Scientist: A phenylalanine on a helix of the target, an ABM domain-containing protein, faces both helices of a 72-residue minibinder.

The target sequence is: MSTPTGTDPRFTPEIGDDLPPGERPMIAVVRAIPGHEEQLAAAVVILAAAVRREPGCVEFRTFREAANPGVFHLYEIYTGTEAFRTHLTTAHVAHFFTELARHSTTDAKSLVQLVELPTAEEH

The starting binder is: MRVYRVNFDGEEYEVEIPDDPSNFFSALFKLMRDLRSRLRARYPDASEEEFDRIVQESFRRLMRLVLKEIYQ

Computed backbone of the complex, before any changes:
Amino acid sequence: MSTPTGTDPRFTPEIGDDLPPGERPMIAVVRAIPGHEEQLAAAVVILAAAVRREPGCVEFRTFREAANPGVFHLYEIYTGTEAFRTHLTTAHVAHFFTELARHSTTDAKSLVQLVELPTAEEH
Amino acid sequence: MRVYRVNFDGEEYEVEIPDDPSNFFSALFKLMRDLRSRLRARYPDASEEEFDRIVQESFRRLMRLVLKEIYQ
């Protein structure tokens, strides 16, 4: 049972203002309308190529689920919050949202902001 | 849940930003659907290609206003 007060570890009022400084890793999941799986896959591939050219993009890898090939996972890392905000205003993101309107279900999107676990000391 | 209001092209949009950051992408998609619906009513005779370009450019501009409101 959660309380309405205090900080939820997943909650950020401005999408990461409470996060440690540094890179912003996240996972987005999008789901195709049945029969539109390849159209959405193509849109994801086009998006990935454009995002990787953003100066603020550290990583952008895209995957489809083996068991549910109409479900795609986008693993994204930006250099910081400002880079992510800039990413959201690009032409290629706007285009991707038009593709989502055509090819994805209305209830099948999530974005999970991540926090990197510490690296264990080696040796 | 926080609600932001922005004026865009003579109309007012409300954006609901959920407390759970995992739902942020869904909030943006809802904004896109609202924008698309209003633009369809305004340009009912546009070809699909022309309409998609109108939506894409409008969403880009709307997103900038929304982010400015959220992060000001």

How do the two fit together?

Colleague: Every structure and binding outcome here comes from computation rather than experiment. That phenylalanine is the target's F97, and the binder's L28, M32 and F59 rest against it. The binder's first helix also reaches target strand residues K109 and L111, while its second runs along the target from R85 to R102.

Scientist: Taking the starting binder as the baseline, does Q56E help or hurt?

Colleague: It is predicted to help. Q56, on the binder's second helix, lies against the target's A94 and H95 and hydrogen-bonds to H95. Glutamate keeps those contacts and also reaches the target's T98. A carboxylate of the same length may suit these polar neighbours better than an amide. Q56E joins the baseline.

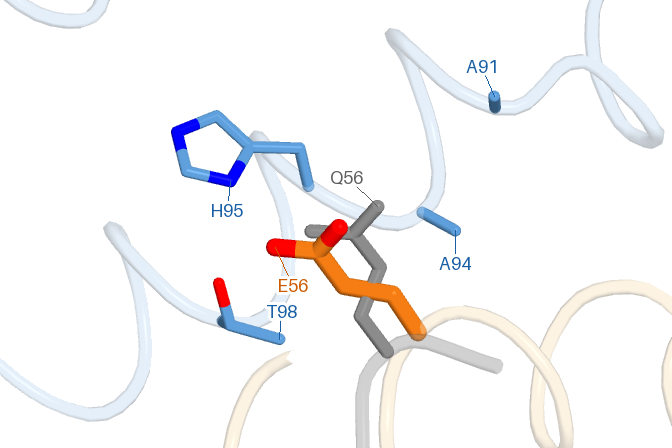
Q56E, with the old side chain in gray, the new one in orange, and target residues A91, A94, H95 and T98 in blue. Each close-up shows one of several predicted models, with close polar atoms joined by dashes; the text counts only contacts that most of the models share.

Scientist: If M32F is added, what happens to binding?

Colleague: Predicted binding increases greatly. Both side chains reach from the first helix to the target's F97 and T98, but a rigid aromatic ring probably fits against F97 better than flexible methionine. The binder's L28 also gains contact with target L88, while its F29 loses target T106. The baseline now carries Q56E and M32F.

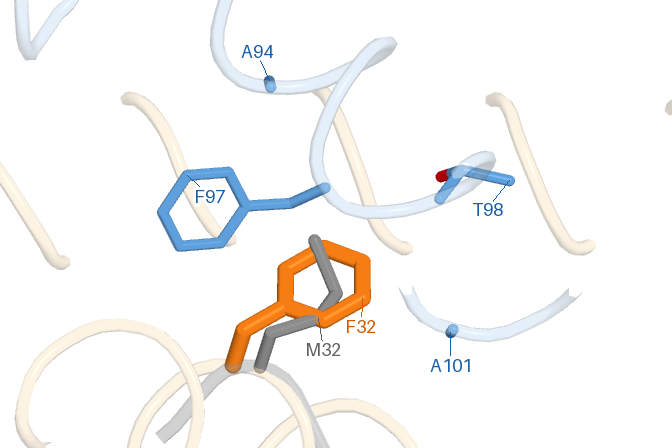
M32F beside target residues A94, F97, T98 and A101.

Scientist: Does R33Y leave binding unchanged?

Colleague: Yes, essentially unchanged in the prediction. R33, on the first helix, only grazes the target's T106, whereas tyrosine leans on its A101. A close approach between two positive residues, binder R36 and target R102, also disappears. These changes bring no clear advantage, so R33 stays.

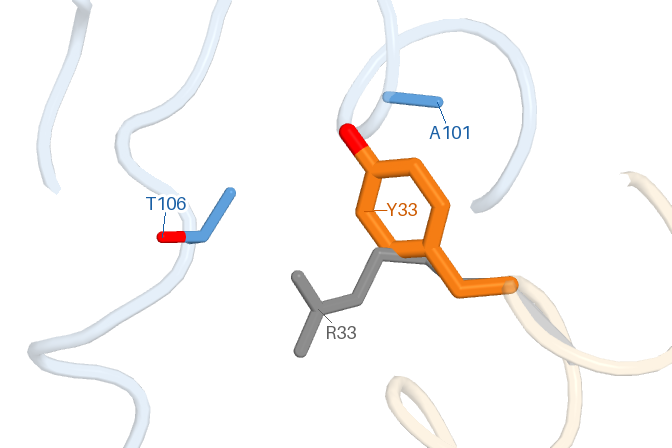
R33Y with target residues A101 and T106.

Scientist: Would the L28Y variant be a stronger or a weaker candidate?

Colleague: Weaker, by the prediction. Tyrosine meets the target's L88 and F97 just as this first-helix leucine does, but the binder shifts: its F24 loses target L88, and its F25 gains target L111. The larger, hydroxyl-tipped ring may not fit without displacing its neighbours.

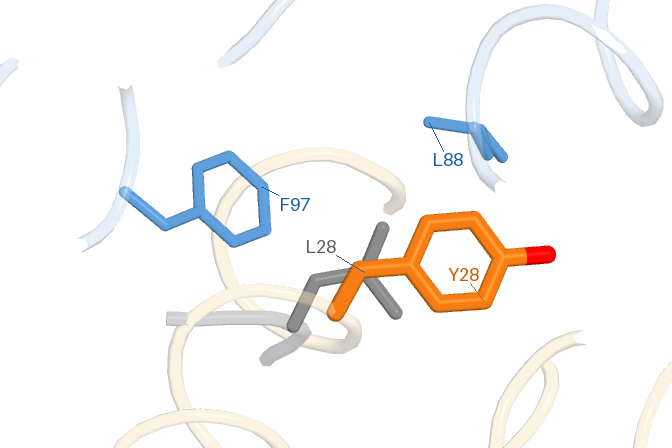
L28Y with target residues L88 and F97.

Scientist: Does D52H help or hurt?

Colleague: Neither, as modelled. D52, on the second helix, touches the target's T98 and forms a salt bridge with its R102. Histidine keeps only the T98 contact. The binder's E48 loses its bridge to R102 too, but the like-charge approach of binder R36 also goes, which may offset the losses.

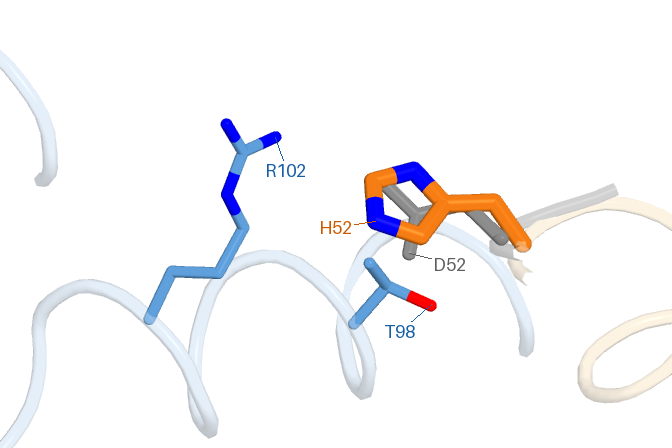
D52H near target residues T98 and R102.

Scientist: What happens to binding with F29D?

Colleague: It is predicted to stay put. F29, on the first helix, contacts the target's F97, L100, A101 and K109. Aspartate retains only K109, but forms a salt bridge with it. Meanwhile, binder F32 reaches target A101, and binder R33 hydrogen-bonds to the target backbone at L100 and S104, though binder F25 loses target V30. The new interactions plausibly compensate for the missing ring. The baseline keeps F29.

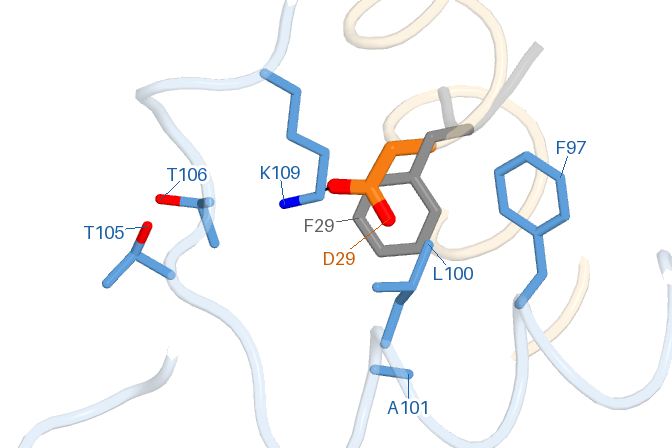
F29D among target residues F97, L100, A101, T105, T106 and K109.

Scientist: Does F32H leave binding unchanged?

Colleague: No, computed binding goes down. Histidine still meets the target's F97 but loses its T98, and binder L28 parts from target L88. A smaller, more polar ring seems to cover this patch less well than phenylalanine.

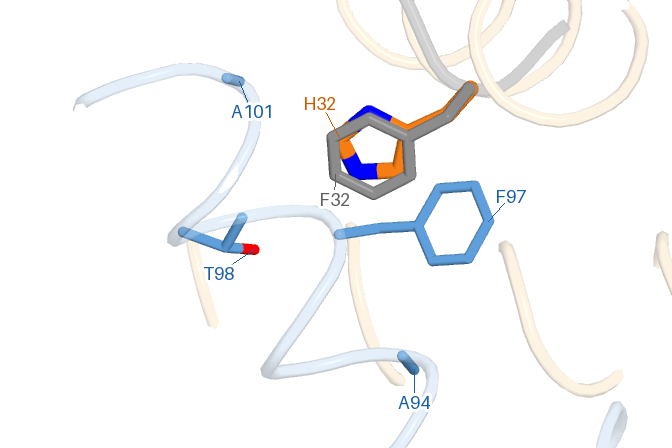
F32H beside target residues A94, F97, T98 and A101.

Scientist: Would L67K make a stronger or a weaker candidate?

Colleague: Neither; it is predicted to be equivalent. L67, on the second helix, rests on the target's R85 and L88. Lysine keeps R85, exchanges L88 for T89 and forms a salt bridge with target E82, while binder Y71 gains a backbone hydrogen bond with R85. It looks like an even trade of hydrophobic contact for polar ones.

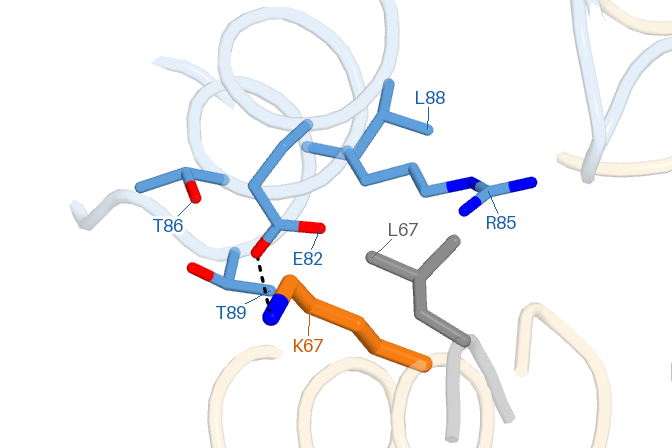
L67K with target residues E82, R85, T86, L88 and T89.

Scientist: Does the E56S mutation help or hurt?

Colleague: Neither, the predictions say. In the baseline, E56 lies against the target's A94 and H95 and hydrogen-bonds to its H95 and T98. Serine keeps only the A94 contact, which suggests that those hydrogen bonds are dispensable in this background.

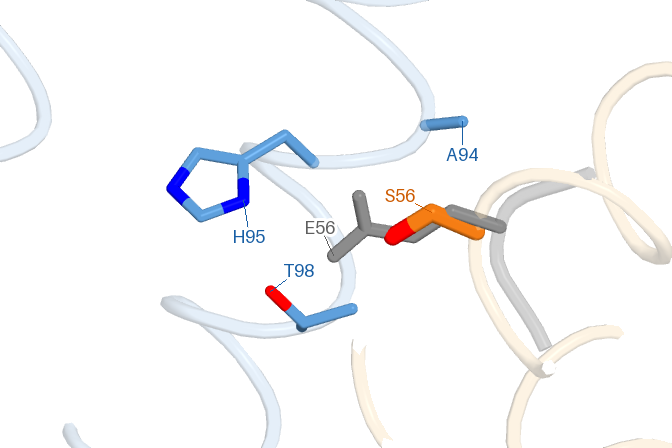
E56S near target residues A94, H95 and T98.

Scientist: And if E56V goes in, what happens to binding?

Colleague: Modelled binding holds steady. Valine's side chain cannot hydrogen-bond, but it nestles against the target's A91, A94 and H95. Nonpolar contact with the two alanines may make up the difference. E56 remains in the baseline.

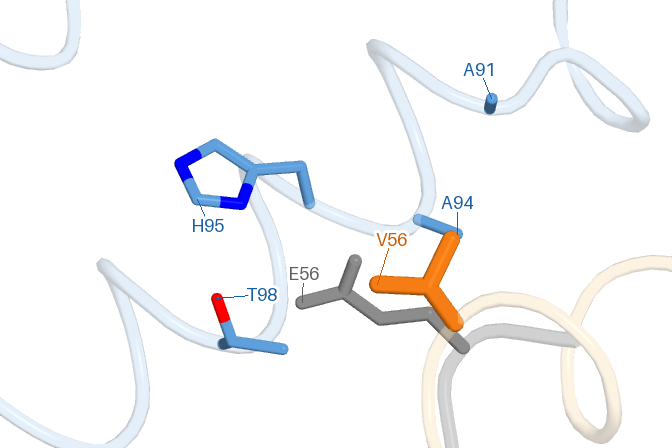
E56V near target residues A91, A94, H95 and T98.

Scientist: Is binding unchanged by L28E?

Colleague: No, it is expected to fall. Glutamate touches the same target residues as leucine, L88 and F97, so the cause is probably chemical. A carboxylate beside those hydrophobic side chains would give up water without finding a polar partner.

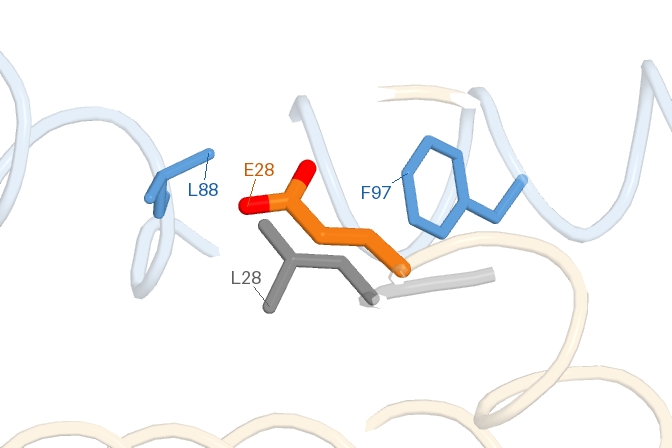
L28E with target residues L88 and F97.

Scientist: Would the F32R variant be stronger or weaker?

Colleague: Far weaker, according to the prediction. Arginine still lies against the target's F97 and now hydrogen-bonds to its T98, but the binder settles differently. Binder F25 loses the target's V30, F97 and L100, while binder S22 gains a backbone hydrogen bond with target S110. A long, charged side chain here seems to disrupt hydrophobic packing well beyond its own position.

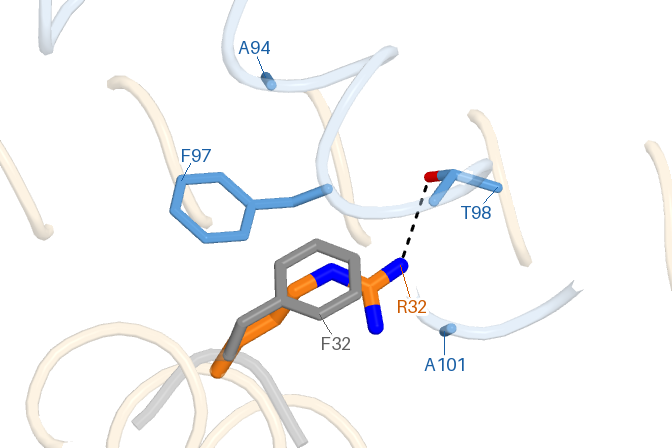
F32R beside target residues A94, F97, T98 and A101.

Scientist: Does S22V help or hurt?

Colleague: Neither, as computed. S22, early in the first helix, makes a backbone-to-backbone hydrogen bond with the target's L111. Valine preserves that bond, which uses no side-chain atoms, and adds a contact with target S110 that apparently counts for little.

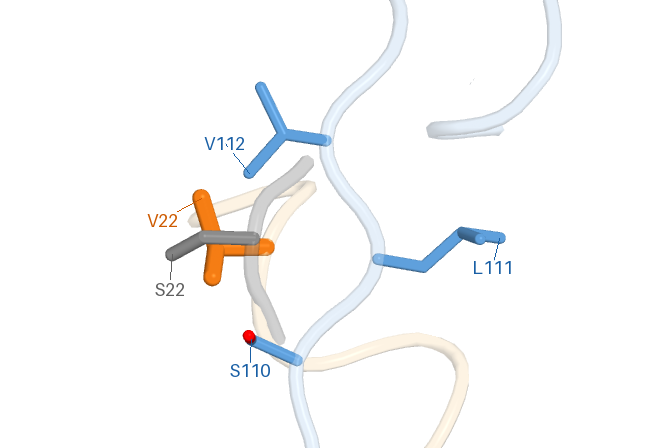
S22V alongside target residues S110, L111 and V112.

Scientist: What does introducing F32I do to binding?

Colleague: Predicted binding drops sharply. Isoleucine still touches the target's F97 and T98, but its neighbours rearrange. Binder L28 loses target L88, binder F29 exchanges the target's F97 and A101 for T106, and binder F25 gains target L111. Being hydrophobic seems insufficient here, perhaps because a short, branched side chain cannot support the surrounding packing as a flat ring does.

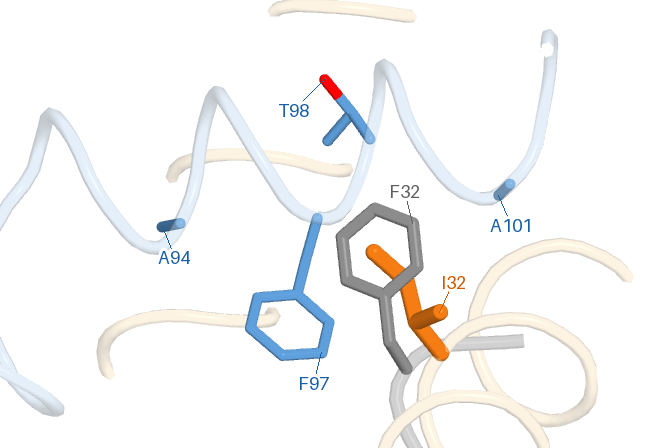
F32I beside target residues A94, F97, T98 and A101.

Scientist: Does S22D leave binding unchanged?

Colleague: Yes, expected binding is about the same. The backbone hydrogen bond to the target's L111 disappears, and aspartate only brushes the target from K109 to V112. Even that bond, then, appears to be optional.

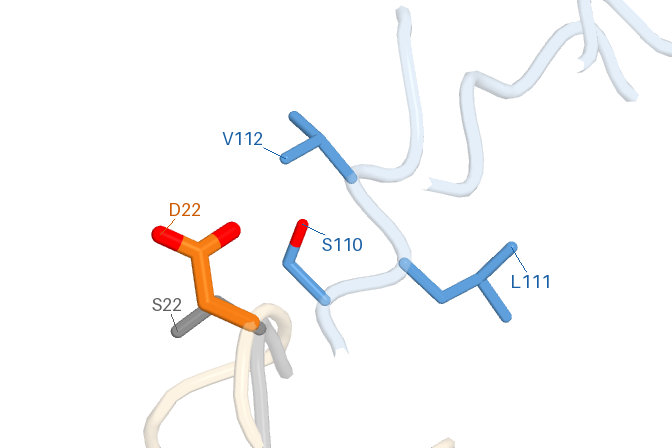
S22D alongside target residues S110, L111 and V112.

Scientist: Is the F59V variant a stronger or a weaker candidate?

Colleague: Much weaker, as modelled. F59 extends from the second helix to the target's A94 and F97, whereas valine reaches only A94. Binder residues L28, F32 and E56 also lose the target's L88, T98 and A94, respectively. New contacts from binder V55 and E56 to target T98, and from binder M63 to F97, apparently cannot replace the ring.

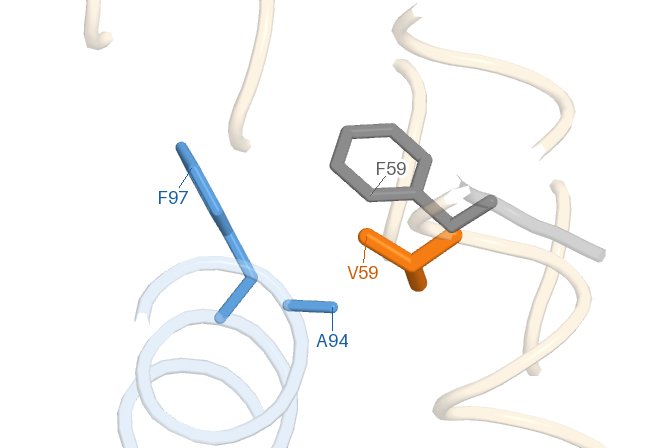
F59V with target residues A94 and F97.

Scientist: Does E56D help or hurt?

Colleague: It is predicted to hurt a great deal. Yet aspartate, like glutamate, touches the target's A94 and H95 and hydrogen-bonds to its H95 and T98. The contacts don't explain this result, and neither does shortness alone, since serine and valine are tolerated.

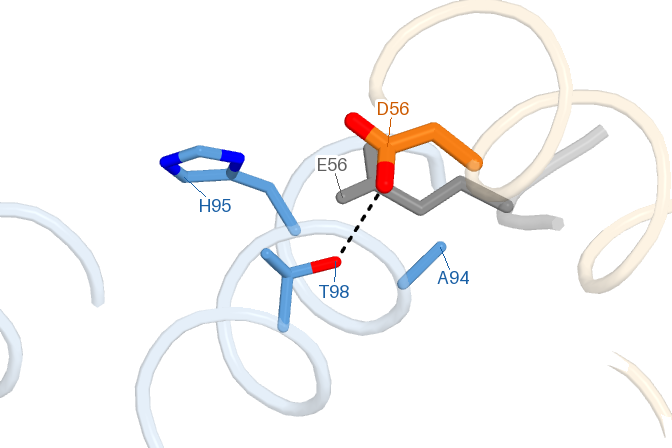
E56D near target residues A94, H95 and T98.

Scientist: With L67V, what happens to binding?

Colleague: It stays about level in the prediction. Valine keeps leucine's contact with the target's R85 but no longer reaches L88. Lysine also gives up L88 without a clear cost, so that contact seems to matter little from this position.

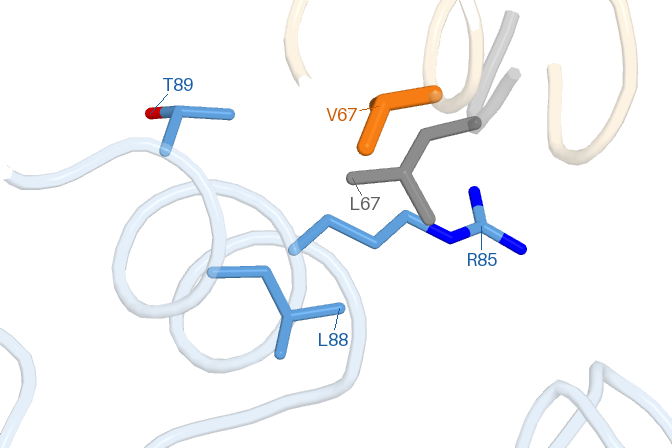
L67V with target residues R85, L88 and T89.

Scientist: Which design comes out best overall?

Colleague: The one carrying Q56E and M32F. It is predicted to bind far better than the starting binder, and its interface is modelled with confidence.

Its sequence is: MRVYRVNFDGEEYEVEIPDDPSNFFSALFKLFRDLRSRLRARYPDASEEEFDRIVEESFRRLMRLVLKEIYQ

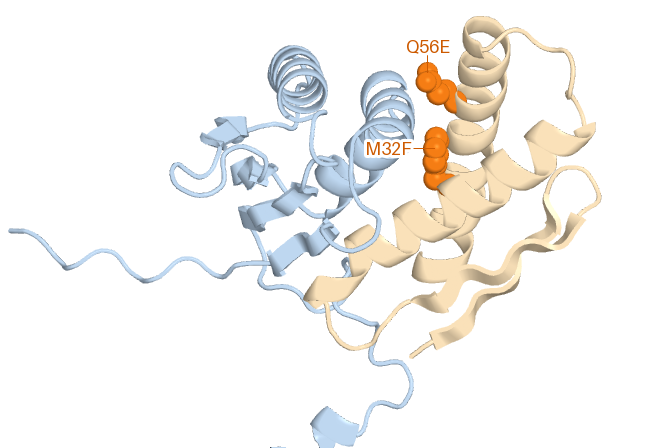
The whole final complex, with the target in pale blue, the binder in pale orange, and the Q56E and M32F side chains as orange spheres.

Scientist: So what does this target want from a binder?

Colleague: The predictions favor a closely fitted hydrophobic cluster around the target's F97, extending to its L88, A94 and T98. On the binder, that means phenylalanine at 32 and 59 and leucine at 28. At 32, phenylalanine outranks methionine, histidine, isoleucine and arginine, which suggests that both shape and nonpolar character matter. The binder's F24 and F25 extend the cluster, though no variant tests them.

Around that core, the predictions allow more freedom. Binder positions 22, 33, 52 and 67 accept the mutations tried without clear gain or loss, and 29 accepts an aspartate that pairs with the target's K109. At binder position 56, facing the target's H95, glutamate is favored over glutamine, with serine and valine about as good as glutamate once F32 is present.

The changes to avoid, as far as predicted binding goes, are aspartate at 56, a bulky ring or a negative charge at 28, and a smaller or charged side chain in place of the phenyl ring at 32. At 59, even nonpolar valine is a poor substitute, so the predictions favor keeping a ring that reaches the target's F97 from each binder helix.